Minibinder variants against a rhodanese-like domain-containing protein

The target was a rhodanese-like domain-containing protein from Pseudomonadota.

Target sequence: MKTFKEIVAEASKTITELMPWDVDERKKANEDLMIVDIREECEFSRFHIKGSMLVPRGILESACEEEYEDAIADLVDGRDKEIVVICRSGLRSVLGTQMLQIMGFKNVSSMKTGLRGWNDYELPLYDLKQNVLDPDDVDEMLKAGFCSAFMHPDRRTIIA

Starting binder sequence: NGGKEYSEEELIQILKEAVAAEPMNVIYVYYILADQYGSKEAAKNKLIELLPYLPDKPFKEAAEIVNPFFRLPEGEQVTR

Structure prediction before any mutation:
Amino acid sequence: MKTFKEIVAEASKTITELMPWDVDERKKANEDLMIVDIREECEFSRFHIKGSMLVPRGILESACEEEYEDAIADLVDGRDKEIVVICRSGLRSVLGTQMLQIMGFKNVSSMKTGLRGWNDYELPLYDLKQNVLDPDDVDEMLKAGFCSAFMHPDRRTIIA
Amino acid sequence: NGGKEYSEEELIQILKEAVAAEPMNVIYVYYILADQYGSKEAAKNKLIELLPYLPDKPFKEAAEIVNPFFRLPEGEQVTR
């Protein structure tokens, strides 16, 4: 039986990972860069990278195919686009990146350290009203854990 | 039930294994330290203190990640 971290470690060998400064540089260099955020909607609504697309991990595969109700046009047509997949800590996004590669996406990368690292590098994060957030406020929201009721209280602050 | 608190010897071993697998993993060791110490500043300082326990090649590779990640000024950059 493989653990979550073991699966991520294996998948990391077959995908490209970028540090937050690499993602920032590519975002500045390519206005068509798609940043795909695979967190839950409640996490995204608290803070996100400006212009990123919310595609929760649970619908990622079907979002890429026109025949499904949750299809997203930019993903359906996105096999040749430059894509960076992100999440909170950079672990879920490794598996999401691997799945997109399997589905024929040619230029996908995962952001190492996730939005935790993005915020610690002091790159900007936004709320739904498009206000840029104070990194210390984002850090507190990260410590508060997930959207709640789905997680055991003792585990909310542990994301490897 | 708490998160595990690692000894210095355990942290050094975790660091060696993390960087040997992939140098970018040094930042996960920082997050382990941040959780254990409750302070990002203390975690940064401790990580920098532990880096010299790495062999020369992994040390240089880890420093290339750590220096820009913390935006260390030229006079404070990790070097051997």
């Amino acid at each position: 039986m493989k653990t979550f971290k073991e699966i991520v470690a294996e998948a990391s060998k077959t995908i490209t990972e970028l540090m937050p400064w690499d993602v920032d540089e590519r975002k500045k260099a390519n206005e068509d860069l798609m940043i795909v955020d695979i967190r839950e909607e409640c996490e995204f609504s608290r803070f996100h990278i400006k212009g990123s697309m919310l595609v929760p991990r649970g619908i990622l595969e079907s979002a890429c195919e026109e025949e499904y109700e949750d299809a997203i046009a930019d993903l359906v047509d996105g096999r040749d686009k430059e894509i960076v997949v992100i999440c909170r800590s950079g672990l879920r996004s490794v598996l999401g990146t691997q799945m997109l590669q399997i589905m024929g996406f040619k230029n996908v990368s995962s952001m190492k350290t996730g939005l935790r690292g993005w915020n610690d590098y002091e790159l900007p994060l936004y709320d739904l009203k498009q206000n840029v957030l104070d990194p210390d406020d984002v850090d507190e929201m990260l410590k508060a854990g997930f959207c709640s009721a789905f997680m055991h209280p003792d585990r909310r602050t542990i994301i490897a | 039930n708490g998160g595990k608190e690692y000894s210095e010897e355990e942290l050094i071993q975790i660091l060696k294994e993390a960087v040997a697998a992939e140098p970018m993993n040094v930042i996960y060791v920082y997050y382990i330290l941040a959780d254990q110490y409750g302070s990002k500043e203390a975690a940064k300082n401790k990580l920098i203190e532990l880096l010299p326990y790495l062999p020369d090649k992994p040390f240089k590779e880890a420093a290339e990640i750590v220096n820009p990640f913390f935006r260390l000024p030229e006079g404070e950059q990790v070097t051997r």

All structures and binding effects were computed rather than measured, and they may be mistaken.

1. The first replacement was R71K, in a binder loop. Arg71 lay against target Tyr121 and hydrogen-bonded to its backbone. Computationally, the binder carrying R71K bound far more favorably than the start, and it became the working design. Lys71 made the same contacts, while binder Tyr28 lost touch with target Leu91, so the contacts did not explain the gain.

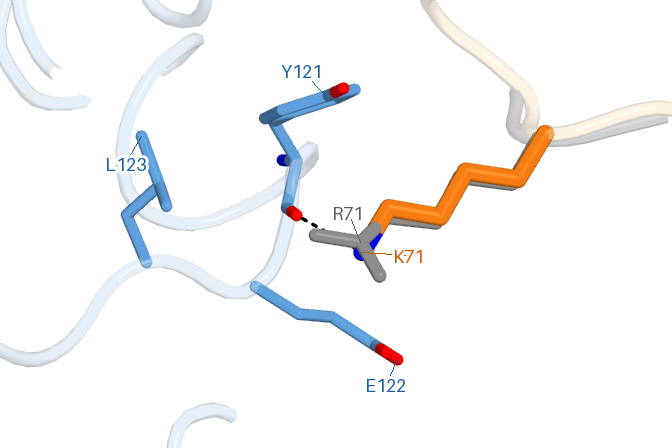
R71K near target Tyr121, Glu122 and Leu123, with the old side chain gray, the new one orange and target residues blue. Throughout, dashed lines are the polar contacts of just the one model drawn; the description keeps to bonds found in a majority of the models.

2. K40H replaced a helix 3 lysine that formed salt bridges with target Asp120 and Asp139. What K40H did, basically, was reduce predicted binding sharply, and it was set aside. The variant could not be placed reliably on the target. Histidine, shorter and mostly uncharged, probably made a poor partner for these aspartates.

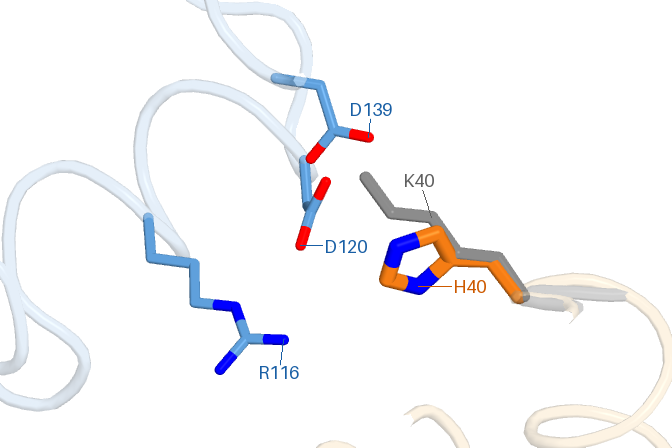
K40H laid onto the earlier design's pose, near target Arg116, Asp120 and Asp139.

3. This step combined M24Q, Y31Q and I65F. In helix 2, Met24 touched target Glu17, Met19 and Lys112, while Tyr31 rested on target Arg116 and Asp120, hydrogen-bonding to Asp120 and the Arg116 and Gly117 backbone. Ile65, in helix 4, touched target Met19 and Trp21. This combination worsened modelled binding greatly and was dropped. Gln24 lost Glu17, Gln31 lost Gly117 and Phe65 lost Met19. Binder Pro68 and Phe69 also came away from target Trp21 and Gly117, respectively. Looser packing may have been responsible, though no single replacement could be blamed.

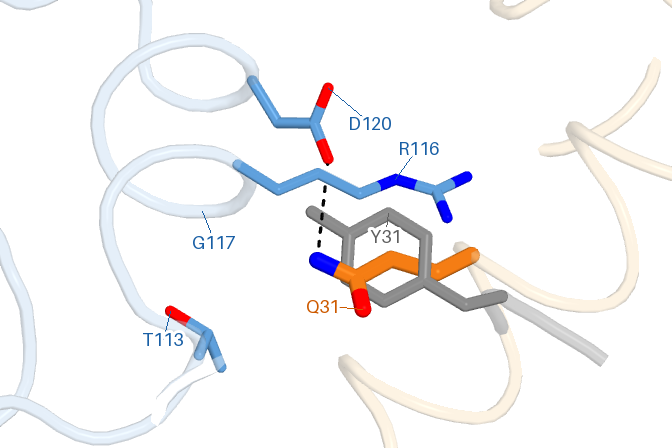
Y31Q with target Thr113, Arg116, Gly117 and Asp120.

4. I27K, Y28L and I65Y came next. In helix 2, Ile27 touched target Thr113, and Tyr28 lay against target Lys112 and Thr113, hydrogen-bonding to the Ser89 and Thr113 backbone. Ile65 touched target Met19 and Trp21. Computationally, this binder compared very unfavorably with the working design, which was retained. No dependable complex emerged. Lost hydrogen bonds or an added positive charge near target Lys112 could have contributed, but the effects were not separated.

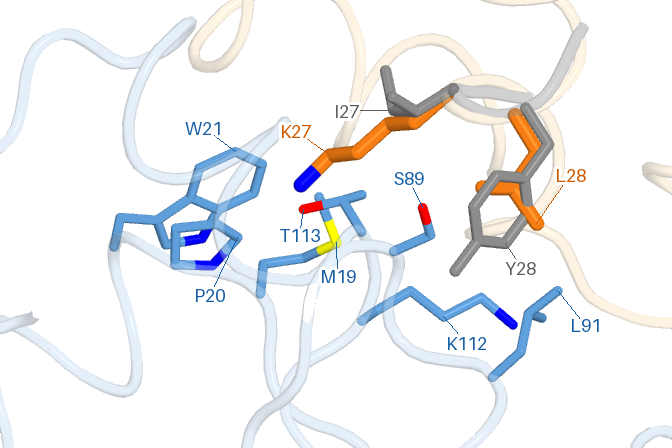
Y28L and I27K laid onto the earlier design's pose, near target Met19, Ser89, Lys112 and Thr113.

5. K40I returned to the lysine paired with target Asp120 and Asp139. What it did was cut predicted binding severely, so Lys40 stayed. The binder's placement was uncertain. Isoleucine cannot form salt bridges, and together with step 2 the result suggested that this acidic patch needed a positive partner.

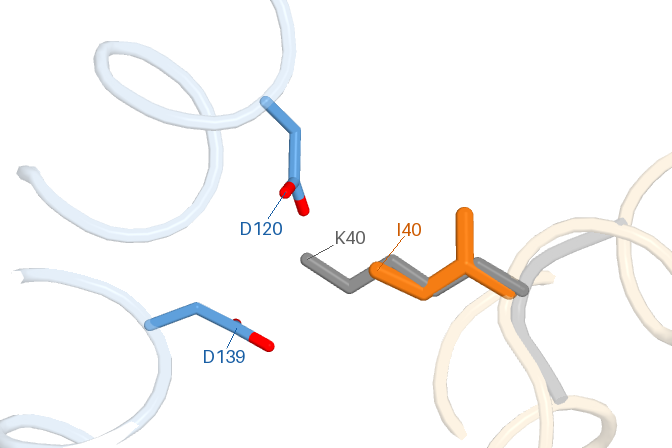
K40I laid onto the earlier design's pose, beside target Asp120 and Asp139.

6. F69E changed a helix 4 residue that sat against target Trp21, Gly117 and Asp120. The replacement made modelled binding much worse and was discarded. There was no trustworthy pose to inspect, but glutamate probably sacrificed aromatic packing while bringing a negative charge close to Asp120.

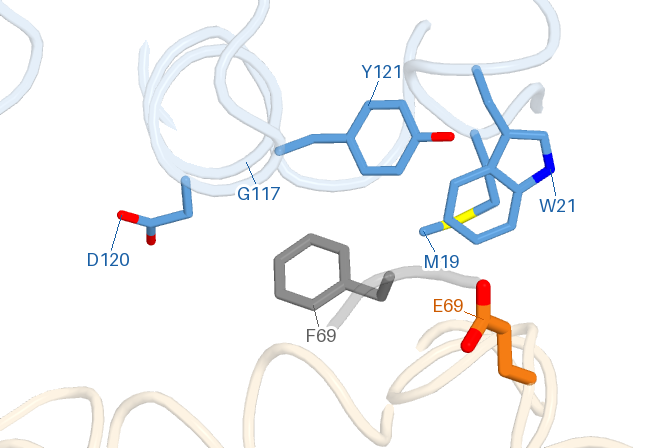
F69E laid onto the earlier design's pose, near target Trp21, Gly117 and Asp120.

7. P68R altered the neighboring helix 4 position, where proline touched target Trp21. Computationally, the binder carrying P68R bound far more favorably than the working design and took its place. Arg68 kept the Trp21 contact and added a salt bridge to target Glu25, although binder Ile65 drew away from target Met19 and Trp21. Arginine's long side chain probably suited the site by lying along the tryptophan while reaching the acid.

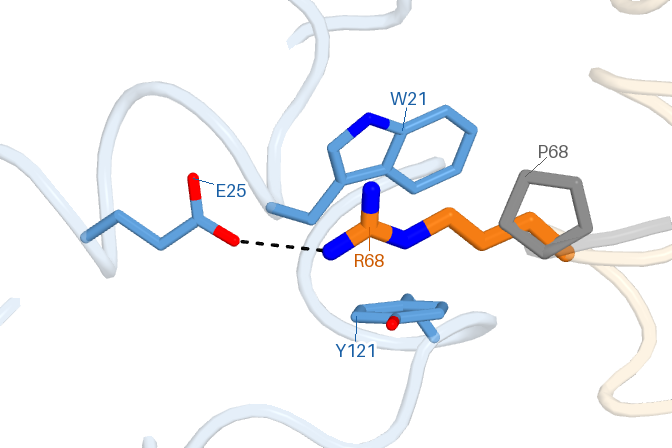
P68R with target Trp21, Glu25 and Tyr121.

8. E22K reversed the charge of a loop residue that only grazed target Lys112. What E22K did, basically, was leave predicted binding as it was, and it was not adopted at this step. Lys22 formed a salt bridge with target Glu17 and hydrogen bonds to the Ser12 side chain and the Ser12 and Ile15 backbone. These contacts may have done little more than replace interactions with water.

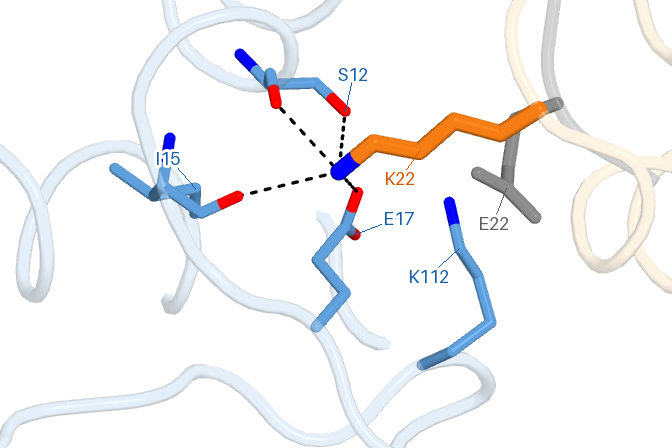
E22K with target Ser12, Ile15, Glu17 and Lys112.

9. E22K was then combined with I27M and Y28D. Glu22 brushed target Lys112, and Ile27 touched target Thr113. Tyr28 lay against target Leu91, Lys112 and Thr113 and bonded to the Ser89 and Thr113 backbone. This set improved modelled binding and became the working design. Lys22 repeated its step 8 contacts, Met27 stayed on Thr113, and Asp28 formed a salt bridge with Lys112. Binder Tyr31 gained contact with Thr113 but lost its bonds to the target backbone. The new charge pair at position 28 was a plausible contributor, though neither Y28D nor I27M was tested alone.

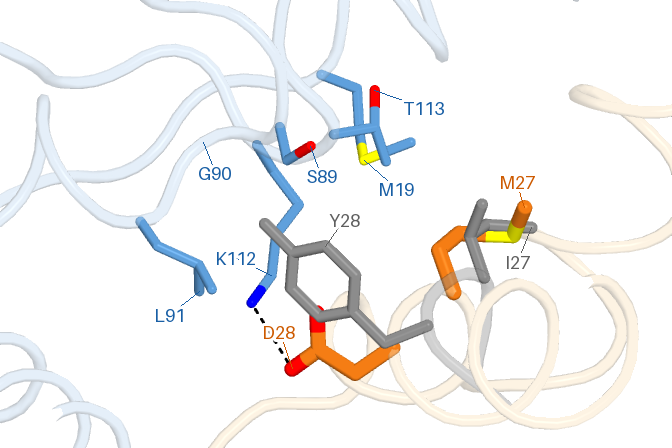
Y28D and I27M with target Ser89, Leu91, Lys112 and Thr113.

10. F69W enlarged the ring that rested on target Trp21, Gly117 and Asp120. Computationally, the binder carrying F69W bound comparably to the working design, which kept Phe69. Trp69 touched target Met19, Pro20, Trp21, Thr113 and Gly117 but not Asp120, and binder Met27 lost Thr113. The gains and losses may have cancelled, with either aromatic ring suiting this surface.

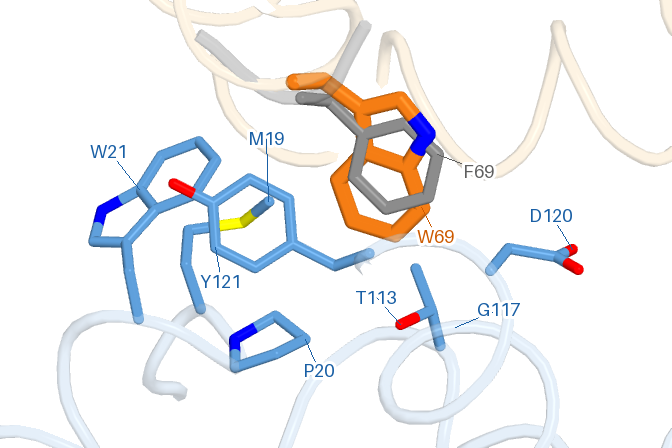
F69W with target Met19, Pro20, Trp21, Thr113 and Gly117.

11. M24Q, D35E and N45E were made together. Met24 touched target Glu17, Met19 and Lys112, Asp35 in helix 2 formed a salt bridge with target Arg116, and Asn45 in helix 3 had no lasting partner. Their net effect was to leave predicted binding about the same, and none was kept. Gln24 still touched Met19 and Lys112 and hydrogen-bonded to the Glu17 backbone. Neither new glutamate engaged the target steadily, which suggested that the Asp35 salt bridge was dispensable.

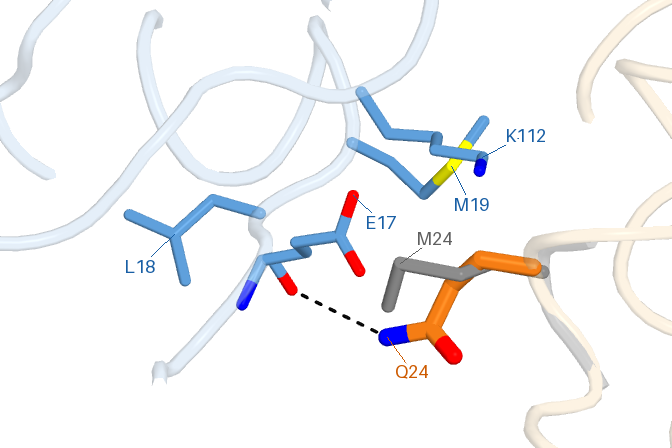
M24Q with target Glu17, Leu18, Met19 and Lys112.

12. This step joined K22R, M27H and A34E. Lys22 engaged target Ser12, Ile15 and Glu17, Met27 touched target Thr113, and Ala34 in helix 2 scarcely reached target Arg116. The trio worsened modelled binding and was dropped. Arg22 kept most of the lysine's contacts, but His27 only skimmed target Met19 and Thr113. Glu34 paired with Arg116 while sitting close to target Asp120 and Asp139. Repulsion there or weaker packing at position 27 could have explained the decline.

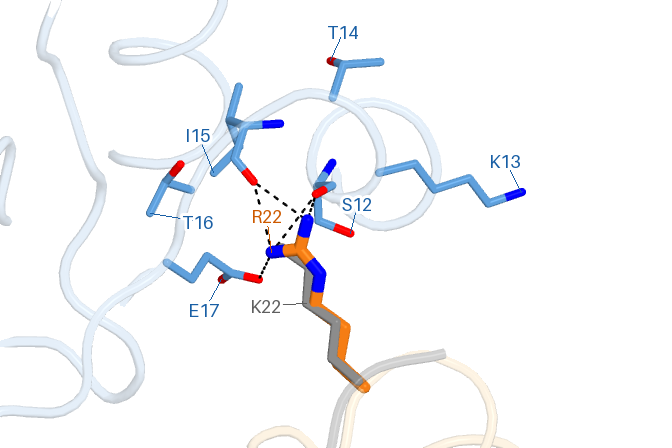
K22R with target Ser12, Ile15 and Glu17.

13. M24K, D35E and A42E followed. Met24 lay against target Glu17, Met19 and Lys112, Asp35 paired with target Arg116, and Ala42 in helix 3 made no consistent contact. Computationally, this binder bound about as well as the working design, which stood. Lys24 touched Met19 and bonded to the Glu17 backbone, while Glu35 and Glu42 found no regular partner. Position 24 seemed to tolerate long polar side chains in this setting.

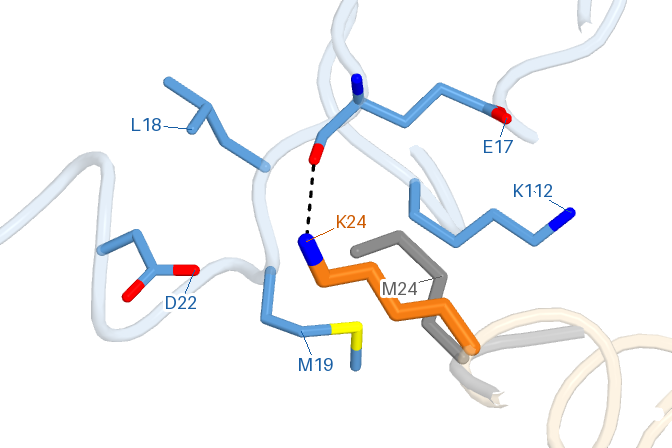
M24K with target Glu17, Met19, Asp22 and Lys112.

14. Y31V, A34R and D35E all fell in helix 2. Tyr31 touched target Thr113 and Arg116 and hydrogen-bonded to Asp120. Ala34 grazed Arg116, and Asp35 paired with it. What these replacements did, basically, was leave predicted binding about level, and they were not carried forward. Val31 touched only Thr113, and Glu35 made no stable contact. Arg34, despite lying near target Arg116 and Lys143, formed the salt bridges to target Asp120 and Asp139 that binder Lys40 now lost. Binder Tyr30 also hydrogen-bonded to Asp120. The acidic patch apparently accepted a positive partner from another position.

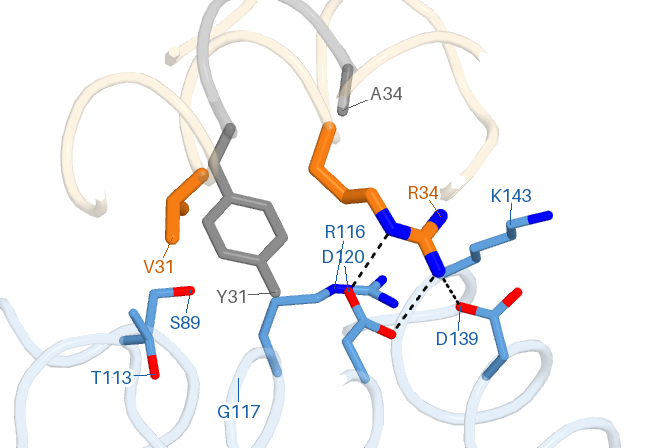
Y31V and A34R with target Thr113, Arg116, Asp120, Asp139 and Lys143.

15. R68F replaced the arginine that lay on target Trp21 and paired with Glu25. The swap worsened modelled binding, so Arg68 stayed. Phe68 touched target Trp21 and Tyr121 but offered Glu25 no charge. Together with step 7, this suggested that the salt bridge was worth more than added aromatic packing.

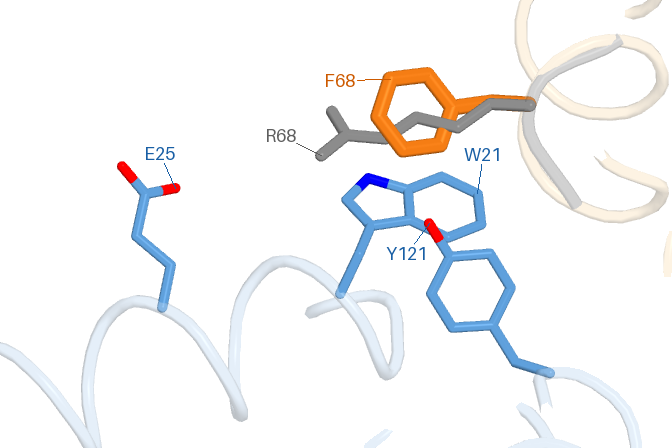
R68F with target Trp21, Glu25 and Tyr121.

16. M24E, Y31N and K40I were combined. Met24 touched target Glu17, Met19 and Lys112, Tyr31 engaged target Thr113, Arg116 and Asp120, and Lys40 bridged target Asp120 and Asp139. Computationally, this binder bound far less favorably than the working design and was set aside. Glu24 touched only Lys112, Asn31 made backbone-mediated hydrogen bonds with target Ser89 and Arg116, and Ile40 merely rested on Asp120. The missing salt bridges probably mattered, as in step 5, though the other replacements may have added to the loss.

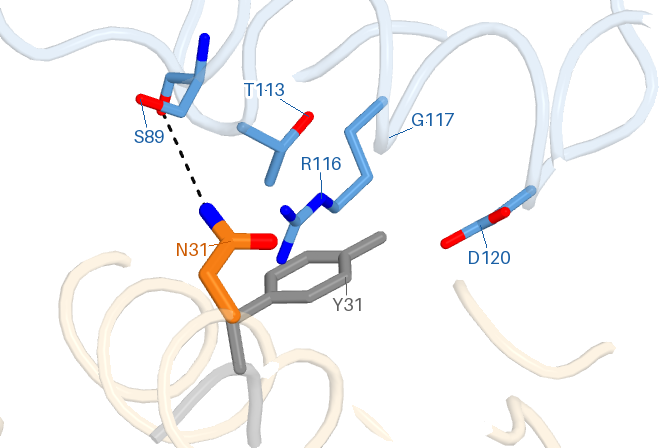
Y31N with target Ser89, Thr113, Arg116, Gly117 and Asp120.

The best design overall came from step 9. It carried E22K, I27M, Y28D, P68R and R71K, had a confidently modelled interface, and was predicted to bind far better than the start.

Final binder sequence: NGGKEYSEEELIQILKEAVAAKPMNVMDVYYILADQYGSKEAAKNKLIELLPYLPDKPFKEAAEIVNRFFKLPEGEQVTR

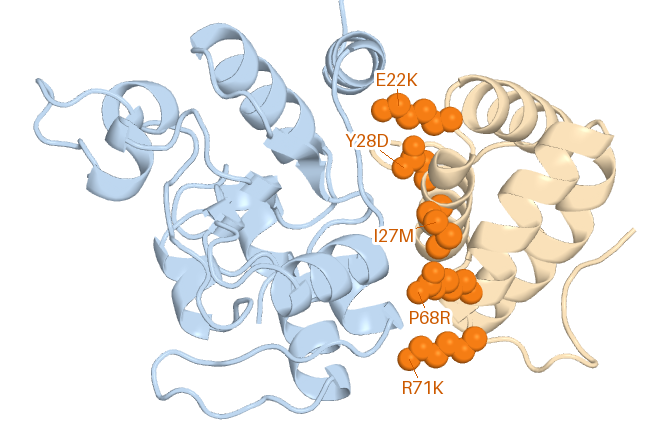
The whole final complex, with the target pale blue, the binder pale orange and side chains that differ from the start as orange spheres.

The predictions favored a binder that matched the target's charges around a hydrophobic contact at target Met19 and Trp21. The clearest preferences were a long cation for target Asp120 and Asp139, supplied by Lys40; an arginine at binder position 68, spanning target Trp21 and Glu25; and an aromatic ring at position 69. Lysine was strongly preferred to arginine at position 71, for unclear reasons. Binder Lys22, Met27 and Asp28 were favored as a set, facing target Glu17, Thr113 and Lys112, respectively. Binder Ile65 added hydrophobic packing but was never varied alone, while positions 24, 31 and 35 tolerated change in some combinations. The predictions argued against leaving the target's aspartate patch without a positive partner, putting an acid at position 69 or removing the charge at position 68, and more tentatively against an acid at position 34.